The target is a glycosyltransferase family 2 protein from Lactobacillaceae, possibly a single domain of it.

Target sequence: MATSKLTIVVPAYNEEEVLTSSVQKLLAVEDQIAAQTVLGQRADILIVDEGSMDHTWDIIEKLHAMNSRVRGLRFSRNFGHQSALIAGMSEAVKTADMIVTIDADLQDDPDKIGDMVDAYADGADIVYGVRNNRETDSWFKRTPAQGYY

Starting minibinder sequence: MSMWMIVFFPDGSAVVFPYEDIEPLIRAKKRPDGKVELYFGDSDEPIVVSMDDALKIIAEYMRRNQ

Predicted complex (target, then binder):
Amino acid sequence: MATSKLTIVVPAYNEEEVLTSSVQKLLAVEDQIAAQTVLGQRADILIVDEGSMDHTWDIIEKLHAMNSRVRGLRFSRNFGHQSALIAGMSEAVKTADMIVTIDADLQDDPDKIGDMVDAYADGADIVYGVRNNRETDSWFKRTPAQGYY
Amino acid sequence: MSMWMIVFFPDGSAVVFPYEDIEPLIRAKKRPDGKVELYFGDSDEPIVVSMDDALKIIAEYMRRNQ
């Protein structure tokens, strides 16, 4: 049965002081989204430990033990924020229909994630319906027509 | 870092956008050969790259547009 899956990718470097509260908030956000959409049981959080030197990884392991929807990837040392983001996205694209990236300190408001999902789901119904009716033919036809000028 | 979203569609296409602007900044389409066409802004001329390179390009775009 095809259901949409949301993965929230969270790069983390030395975030031992905030990570537990941030992940609990993100899980609550995913629960709220699941109550209103088809994403239900297919929502998870992928934390990418950038090679932290504090207890960040220990906290990830504890959170995973408490809730299997919390997953982790770990670098042996810090290869930078962008490497962590690429690794998280590379893992998430294997199964996710939607990926949201957000920093572990939640300086961006996680309550906006639901708005992004709702707004895009509504727009995707309109755009997706039009693209399904026209994408195979109209997209390619328009592209070649532009080339003869 | 800004919050970003990537959405994949059943036809093999995808869109990438920041939370402040639901209009896509990058559109992507997976080709039958496994490569990815990336479209930036309103351009109709894609670059064609491997999936691994596509993710690197997207990550760099996210970094530059924070």
């Amino acid at each position: 049965m095809a259901t949409s899956k949301l993965t929230i990718v969270v790069p983390a470097y030395n975030e031992e002081e905030v990570l537990t509260s941030s992940v609990q908030k993100l899980l609550a956000v995913e629960d709220q989204i699941a109550a209103q959409t088809v994403l239900g049981q297919r929502a998870d959080i992928l934390i990418v430990d950038e090679g932290s030197m504090d207890h960040t990884w220990d906290i990830i392991e504890k959170l995973h033990a408490m809730n299997s929807r919390v997953r982790g990837l770990r670098f042996s040392r810090n290869f930078g924020h962008q490497s962590a983001l690429i690794a998280g996205m590379s893992e998430a694209v294997k199964t996710a229909d939607m990926i949201v990236t957000i920093d572990a300190d939640l300086q961006d408001d996680p309550d906006k994630i639901g708005d992004m999902v709702d707004a895009y789901a509504d727009g995707a119904d309109i755009v997706y319906g039009v693209r399904n009716n026209r994408e195979t033919d109209s997209w390619f036809k328009r592209t070649p027509a532009q080339g003869y000028y | 870092m800004s919050m970003w979203m990537i959405v994949f569609f059943p036809d093999g296409s995808a869109v990438v956008f920041p939370y402040e602007d639901i209009e896509p900044l990058i559109r992507a389409k997976k080709r039958p050969d496994g490569k990815v066409e990336l479209y930036f802004g309103d351009s109709d001329e894609p670059i064609v790259v491997s999936m691994d390179d596509a993710l690197k390009i997207i990550a760099e775009y996210m970094r530059r547009n924070q």

All structures and binding outcomes described here are computational predictions, not measurements.

## Mutant 1: F8P

In the starting design, the first lead, Phe8 of the binder's first strand rests against target Val93, Asp97 and Ile99 and forms a backbone hydrogen bond with Asp97. Taken on its own, F8P appears to strongly disfavor predicted binding. The mutant cannot be placed reliably on the target and is dropped. Proline lacks both the aromatic ring and a backbone NH, so it probably compromises packing and strand pairing together.

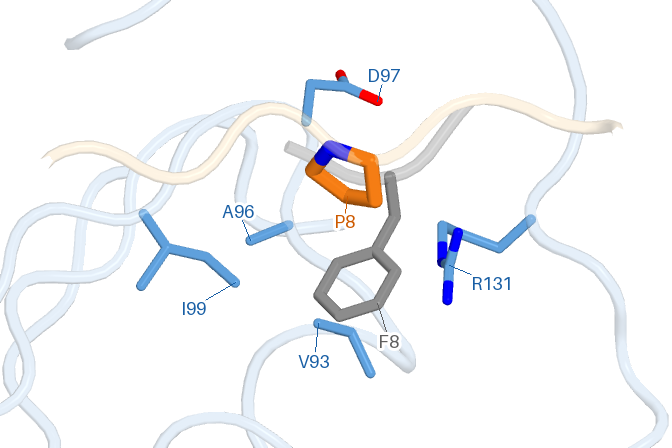
F8P near target Val93, Asp97 and Ile99, with the old side chain in gray, the new one in orange and target residues in blue. The close-ups each come from a single predicted structure, whose polar contacts are dashed; the text follows the consensus of the predictions, so the two can differ.

## Mutant 2: M3K

Binder Met3, in the N-terminal loop, lies among target Val100, Ile102, Asp108, Lys112, Ile113 and Met116. There is reason to expect that M3K makes binding much weaker. No dependable binding mode emerges, and Met3 stays. Despite the nearby aspartate, the site is largely nonpolar, and burying a charge there is likely to be costly.

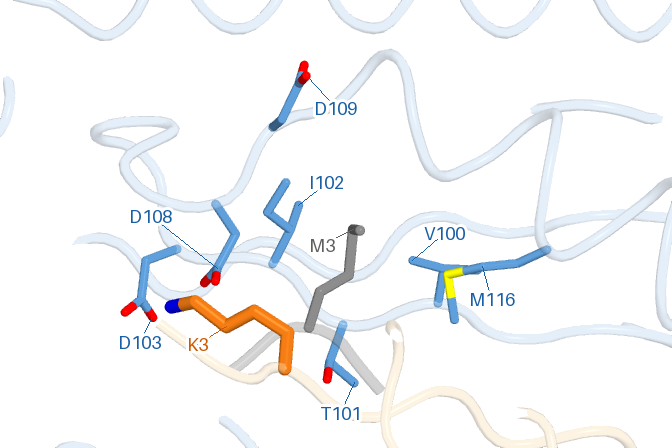
M3K laid onto the earlier design's pose, near target Val100, Ile102, Asp108 and Met116.

## Mutant 3: M5V

Met5, on the binder's first strand, contacts target Met98, Val100, Met116 and Val117. With M5V, the direction of predicted binding is sharply downward. The modelled placement is uncertain, and the mutant is discarded. Valine is hydrophobic and suits a strand, so the likely problem is that its short, branched side chain cannot fill the space between the target's strand and helix.

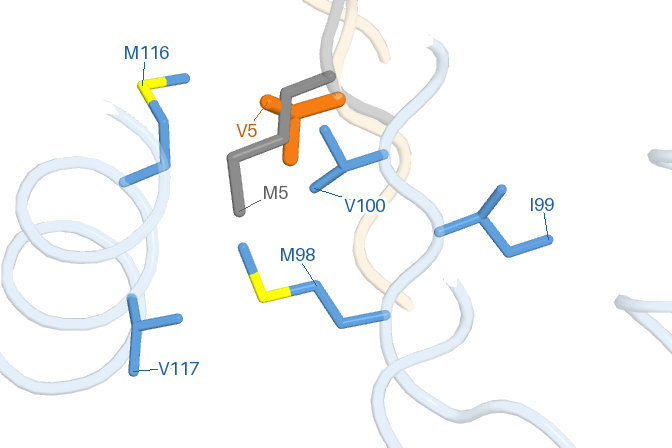
M5V near target Met98, Val100, Met116 and Val117.

## Mutant 4: I6K/F9W

On the same binder strand, Ile6 pairs through its backbone with target Ile99, and Phe9 touches target Tyr128. Taken as a pair, I6K/F9W appears to strongly disfavor predicted binding. The complex is too uncertain to assign contacts, and neither substitution is kept. A charge on the pairing strand or a bulkier ring could be responsible, but this mutant cannot distinguish them.

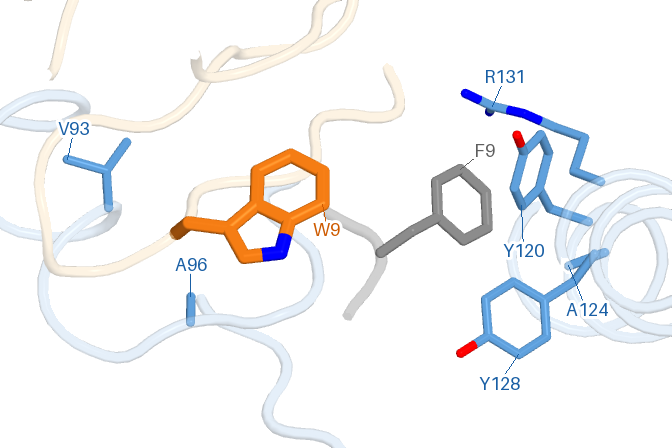
F9W from the double mutant, laid onto the earlier design's pose near target Tyr120, Ala124 and Tyr128.

## Mutant 5: F9W

Here only binder Phe9, the neighbor of target Tyr128, is replaced. F9W is expected to make binding much weaker. Again there is no reliable placement, and Phe9 stays. The fused indole ring may be too broad for the site. F9W is thus sufficient to explain the previous result, leaving the effect of I6K unknown.

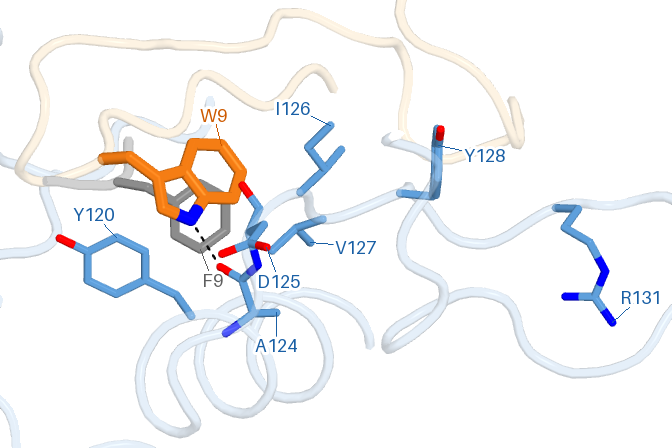
F9W near target Tyr120, Ala124, Val127 and Tyr128.

## Mutant 6: F8K

This substitution returns to binder Phe8, whose ring lies against target Val93, Asp97 and Ile99. For F8K, predicted binding moves steeply downward. The mutant has no well-defined position on the target and is set aside. Unlike proline, lysine can still donate a backbone hydrogen bond, which suggests that the nonpolar side chain matters in its own right.

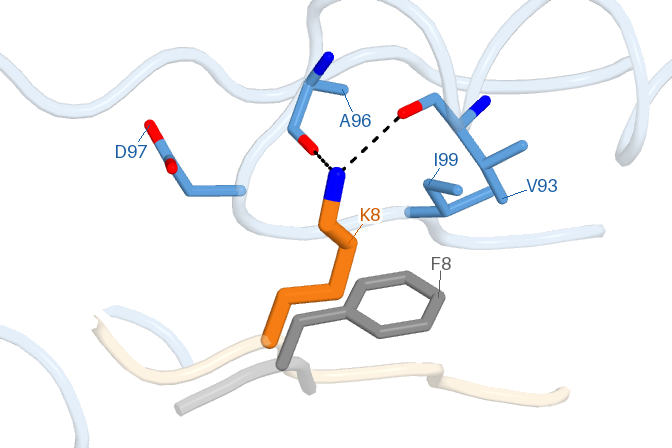
F8K near target Val93, Ala96, Asp97 and Ile99.

## Mutant 7: I6V/Y19F

Binder Ile6 hydrogen-bonds to the backbone of target Ile99, while Tyr19, in a binder loop, leans against target Lys112 and Met116. Taken together, I6V/Y19F appears to weigh heavily against predicted binding. No trustworthy complex is obtained, and both are dropped. Only a methylene group and a hydroxyl are removed, and the earlier contacts do not reveal which loss matters.

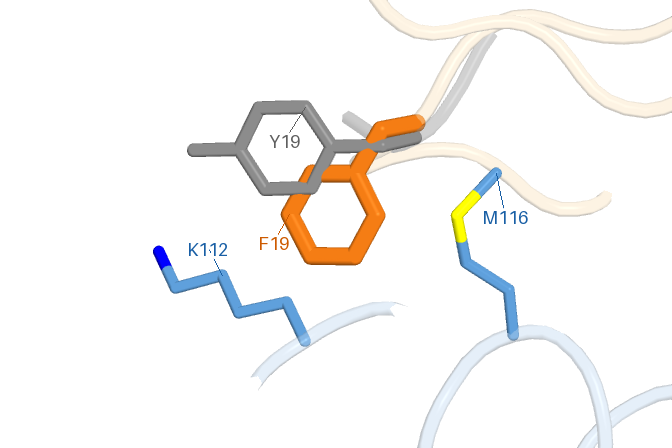
Y19F near target Lys112 and Met116.

## Mutant 8: K29M

Lys29, on the binder's third strand, has no persistent contact with the target. There is reason to expect that K29M makes binding stronger, and this mutant becomes the current lead. Met29 also stays clear of the target, so the contacts do not explain the gain.

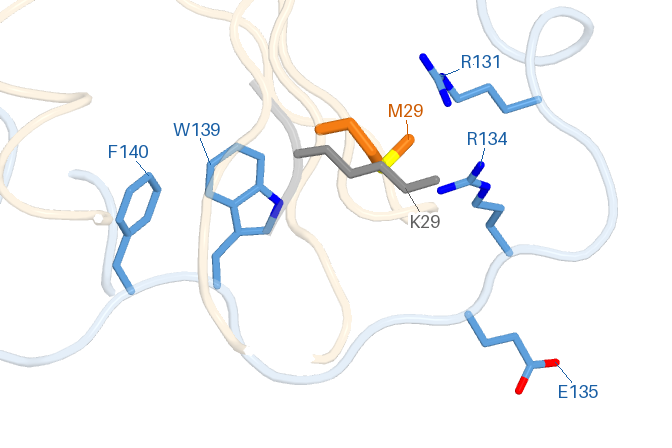
K29M with target Arg131, Arg134, Trp139 and Phe140.

## Mutant 9: M1S/I22L

In the current lead, binder Met1 touches target Ile102 and Asp103, while binder loop residue Ile22 makes no lasting target contact. With M1S/I22L, the direction of predicted binding is upward, and both substitutions are carried forward. Leu22 now lies against target Met116 and Ala119, and Ser1 grazes target Asp108. Binder Ser2 gains contact with target Asp103, while binder Phe9 leaves target Tyr128. Added hydrophobic packing and a polar terminus near the aspartates could both help, but their contributions are not separated.

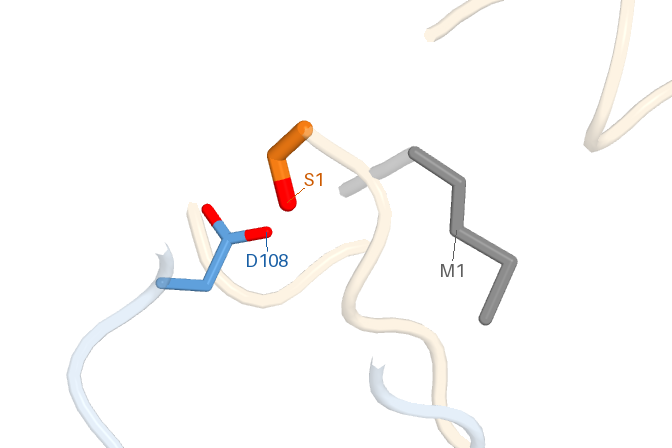
M1S near target Asp108, with the old binder laid onto the new pose.

## Mutant 10: L22V/F40Y

Binder Leu22 contacts target Met116 and Ala119, whereas Phe40, on the binder's fourth strand, has no regular partner on the target. Taken as a pair, L22V/F40Y appears to strongly disfavor predicted binding, and the current lead stands. Neither new residue engages the target, and the binder shifts. Its Phe17 loses target Met116, although its Phe9 and Leu55 gain target Ala124 and Met89, respectively, and its Glu20 moves away from the like charge of target Asp108. Valine may be too short to reach the target helix, but an effect of F40Y cannot be excluded.

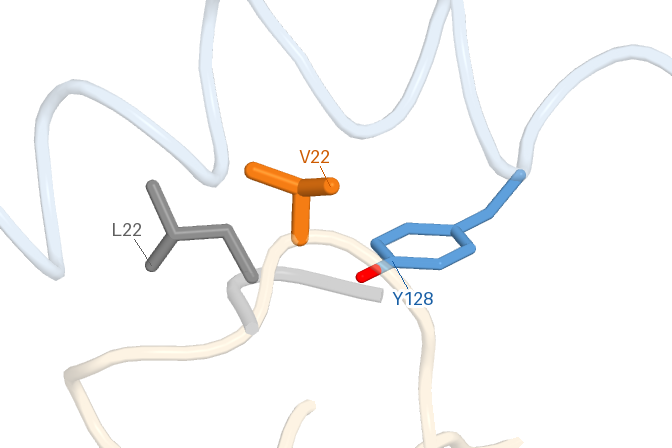
L22V with target Tyr128, the old binder laid onto the new pose.

## Mutant 11: Q66N

The binder's C-terminal Gln66 only brushes target His81. Q66N is expected to make binding neither stronger nor weaker, and it is not adopted. The shorter amide loses that contact, and binder Val7 loses target Met98. Both contacts therefore seem to contribute little.

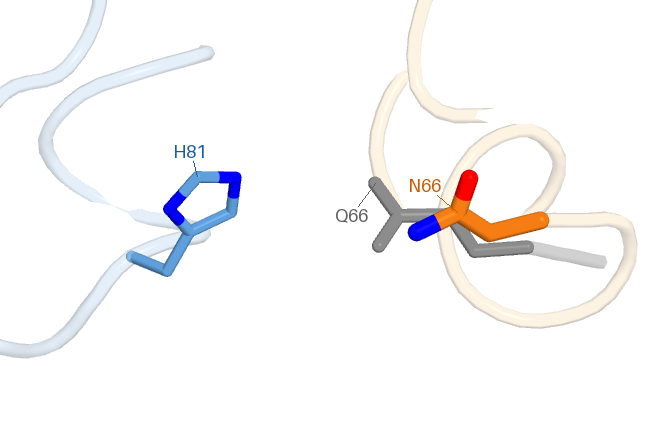
Q66N near target His81.

## Mutant 12: F8L/K56L

Binder Phe8 contacts target Val93, Asp97 and Ile99, with backbone hydrogen bonds to Asp97 and, in the current lead, Tyr128. Lys56, on the binder's helix, rests on target Ile86. For F8L/K56L, predicted binding moves downward, and neither substitution is retained. Leu8 keeps target Val93 and the backbone bond to Asp97 and gains Arg134, but loses Ile99 and the bond to Tyr128. Leu56 only skims target Ile86. Poorer packing at either site could account for the decline.

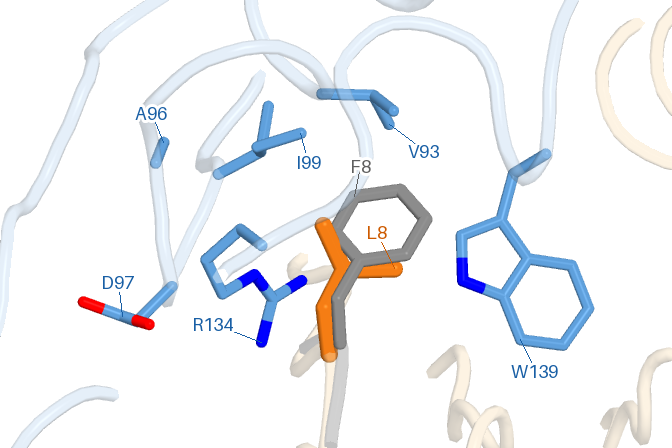
F8L near target Val93, Asp97, Ile99 and Arg134.

## Mutant 13: L22A

Binder Leu22, which sits against target Met116 and Ala119, is now changed alone. Taken on its own, L22A appears to strongly disfavor predicted binding, so Leu22 stays. Ala22 falls short of the target, the binder moves, and its Met3 also loses target Met116. New contacts from binder Met3, Arg27 and Leu55 to target Asp108, Trp139 and Met89, respectively, do not compensate. Since isoleucine and valine also miss this patch, leucine's reach and shape probably help hold the binder in place.

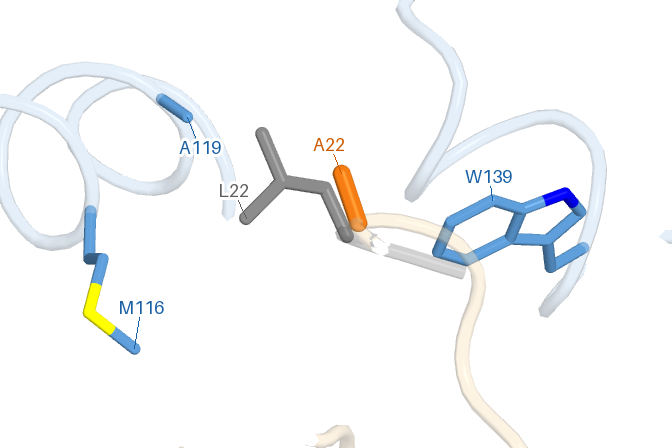
L22A with target Met116, Ala119 and Trp139.

## Mutant 14: E60S

Glu60, on the binder's helix, lies against target Gln82 and hydrogen-bonds to it. There is reason to expect that E60S makes binding weaker, and it is dropped. Ser60 makes only glancing contact with Gln82, and the binder shifts, bringing its Ile58 against target Met89. Serine is polar but probably too short to maintain the hydrogen bond.

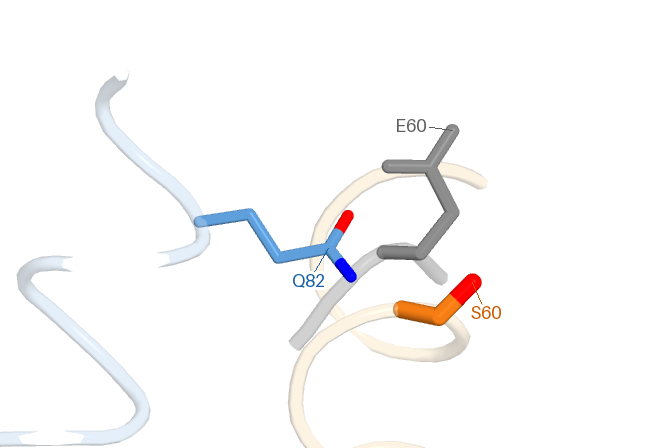
E60S near target Gln82.

## Mutant 15: L25K

Leu25, on the binder's third strand, does not consistently touch the target. With L25K, the direction of predicted binding is upward, and this mutant becomes the current lead. Lys25 makes no regular target contact either, but the binder settles differently: its Val15 and Arg27 gain target Trp139, while its Val15 and Phe17 leave target Tyr120. The benefit seems indirect, and the contacts do not establish its cause.

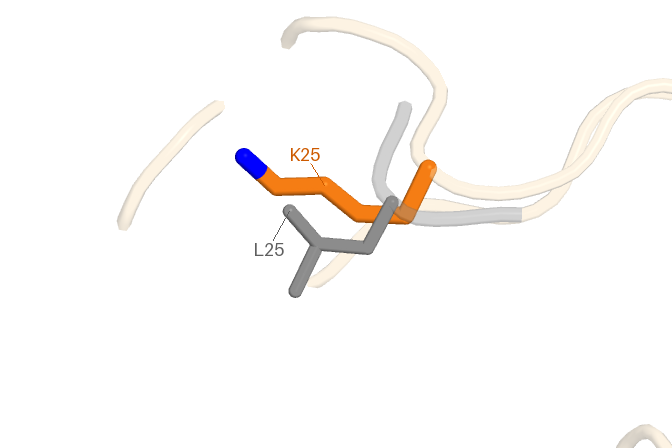
L25K, with no target residue close enough to be drawn.

## Mutant 16: M29R

Binder Met29 has no sustained contact with the target. Taken on its own, M29R appears to be binding-neutral in the predictions, so Met29 stays. Arg29 and binder Tyr39 now meet target Trp139, and binder Phe9 reaches target Arg142. Meanwhile, binder Val15 loses Trp139 and binder Ser2 loses its backbone hydrogen bond to target Thr101, so gains and losses may cancel. Because arginine is tolerated, removal of positive charge alone is unlikely to explain the benefit of K29M.

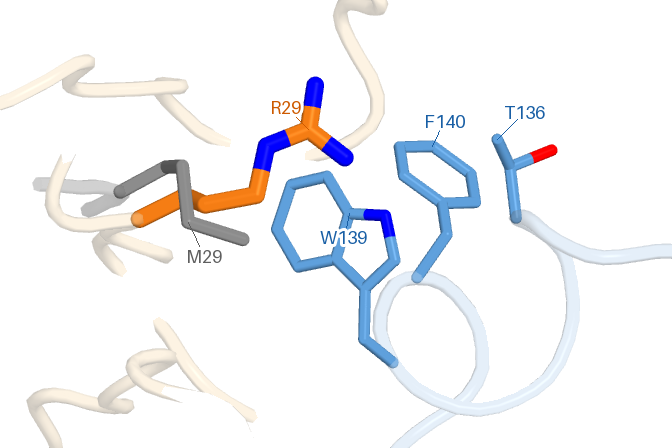
M29R near target Thr136, Trp139 and Phe140.

## Mutant 17: F9L/A14Y

In the current lead, binder Phe9 contacts target Tyr120 and Val127, while Ala14, on the binder's second strand, stays off the target. F9L/A14Y is expected to make binding weaker, and the pair is not kept. Leu9 retains target Val127 but exchanges Tyr120 for Trp139, which Tyr14 touches only lightly. Binder Ser2 again loses its backbone bond to target Thr101. Loss of aromatic packing against Tyr120 is a plausible cause, although A14Y may contribute.

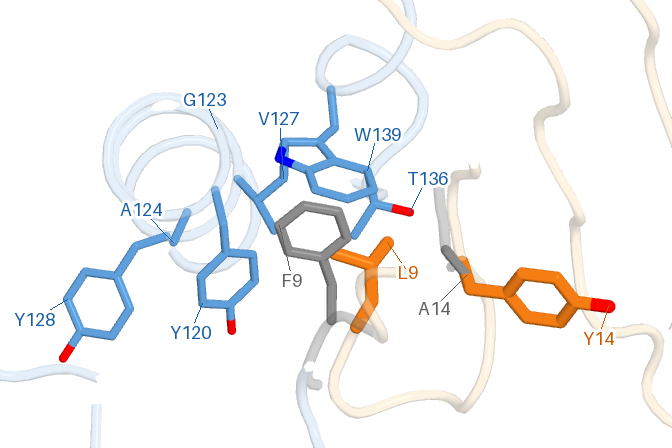
F9L/A14Y near target Tyr120, Val127 and Trp139.

## Mutant 18: F9Y

This substitution adds a hydroxyl to binder Phe9, which lies against target Tyr120 and Val127. For F9Y, predicted binding shows no clear movement in either direction, and Phe9 is retained. Tyr9 makes light contact with target Tyr120 and Ala124, and binder Val15 loses target Trp139. Considered with the tryptophan and leucine mutants, this suggests that a single aromatic ring suits the position.

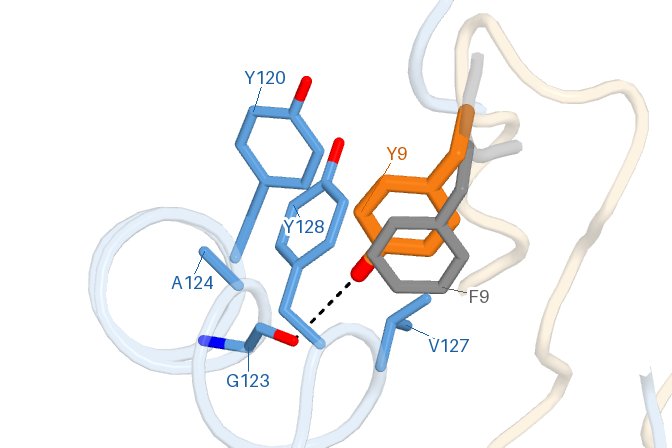
F9Y near target Tyr120, Ala124 and Val127.

## Final design and target preferences

The best design overall is mutant 15, which carries M1S/I22L/L25K/K29M. Its interface is modelled with confidence, and its predicted binding is far better than that of the starting design.

Final sequence: SSMWMIVFFPDGSAVVFPYEDLEPKIRAMKRPDGKVELYFGDSDEPIVVSMDDALKIIAEYMRRNQ

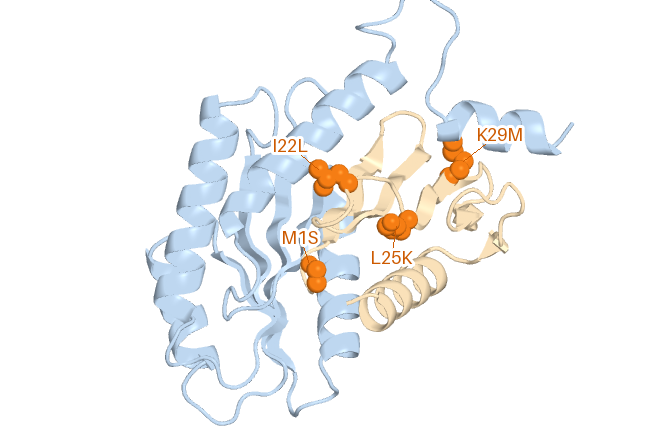
The final complex, with the target in pale blue, the binder in pale orange and side chains that differ from the start as orange spheres.

The predictions favor a binder strand whose backbone, at positions 4, 6 and 8, pairs with target Thr101, Ile99 and Asp97. Long hydrophobic side chains suit binder positions 3 and 5, where methionines cover target Ile102, Ile113, Met98, Val100, Met116 and Val117. Phenylalanine is preferred at binder position 8, against target Val93 and Ile99, and phenylalanine or tyrosine at position 9, beside target Tyr120. Leucine at position 22 extends the packing to target Ala119 and adds to that on Met116.

The binder's helix covers target Leu85, Ile86, Met89 and Val93, and position 60 favors a polar side chain long enough to hydrogen-bond to target Gln82. Binder Ser1 and Ser2 form hydrogen bonds in the target's acidic loop containing Asp103 and Asp108, though their benefit is not isolated. Lysine at binder position 25 and methionine or arginine at 29 are favored for reasons the contacts leave unclear.

The predictions argue against lysine at binder positions 3 and 8, proline at 8, tryptophan at 9 and shorter side chains at 5, 22 and 60. Even the conservative pair I6V/Y19F is strongly disfavored.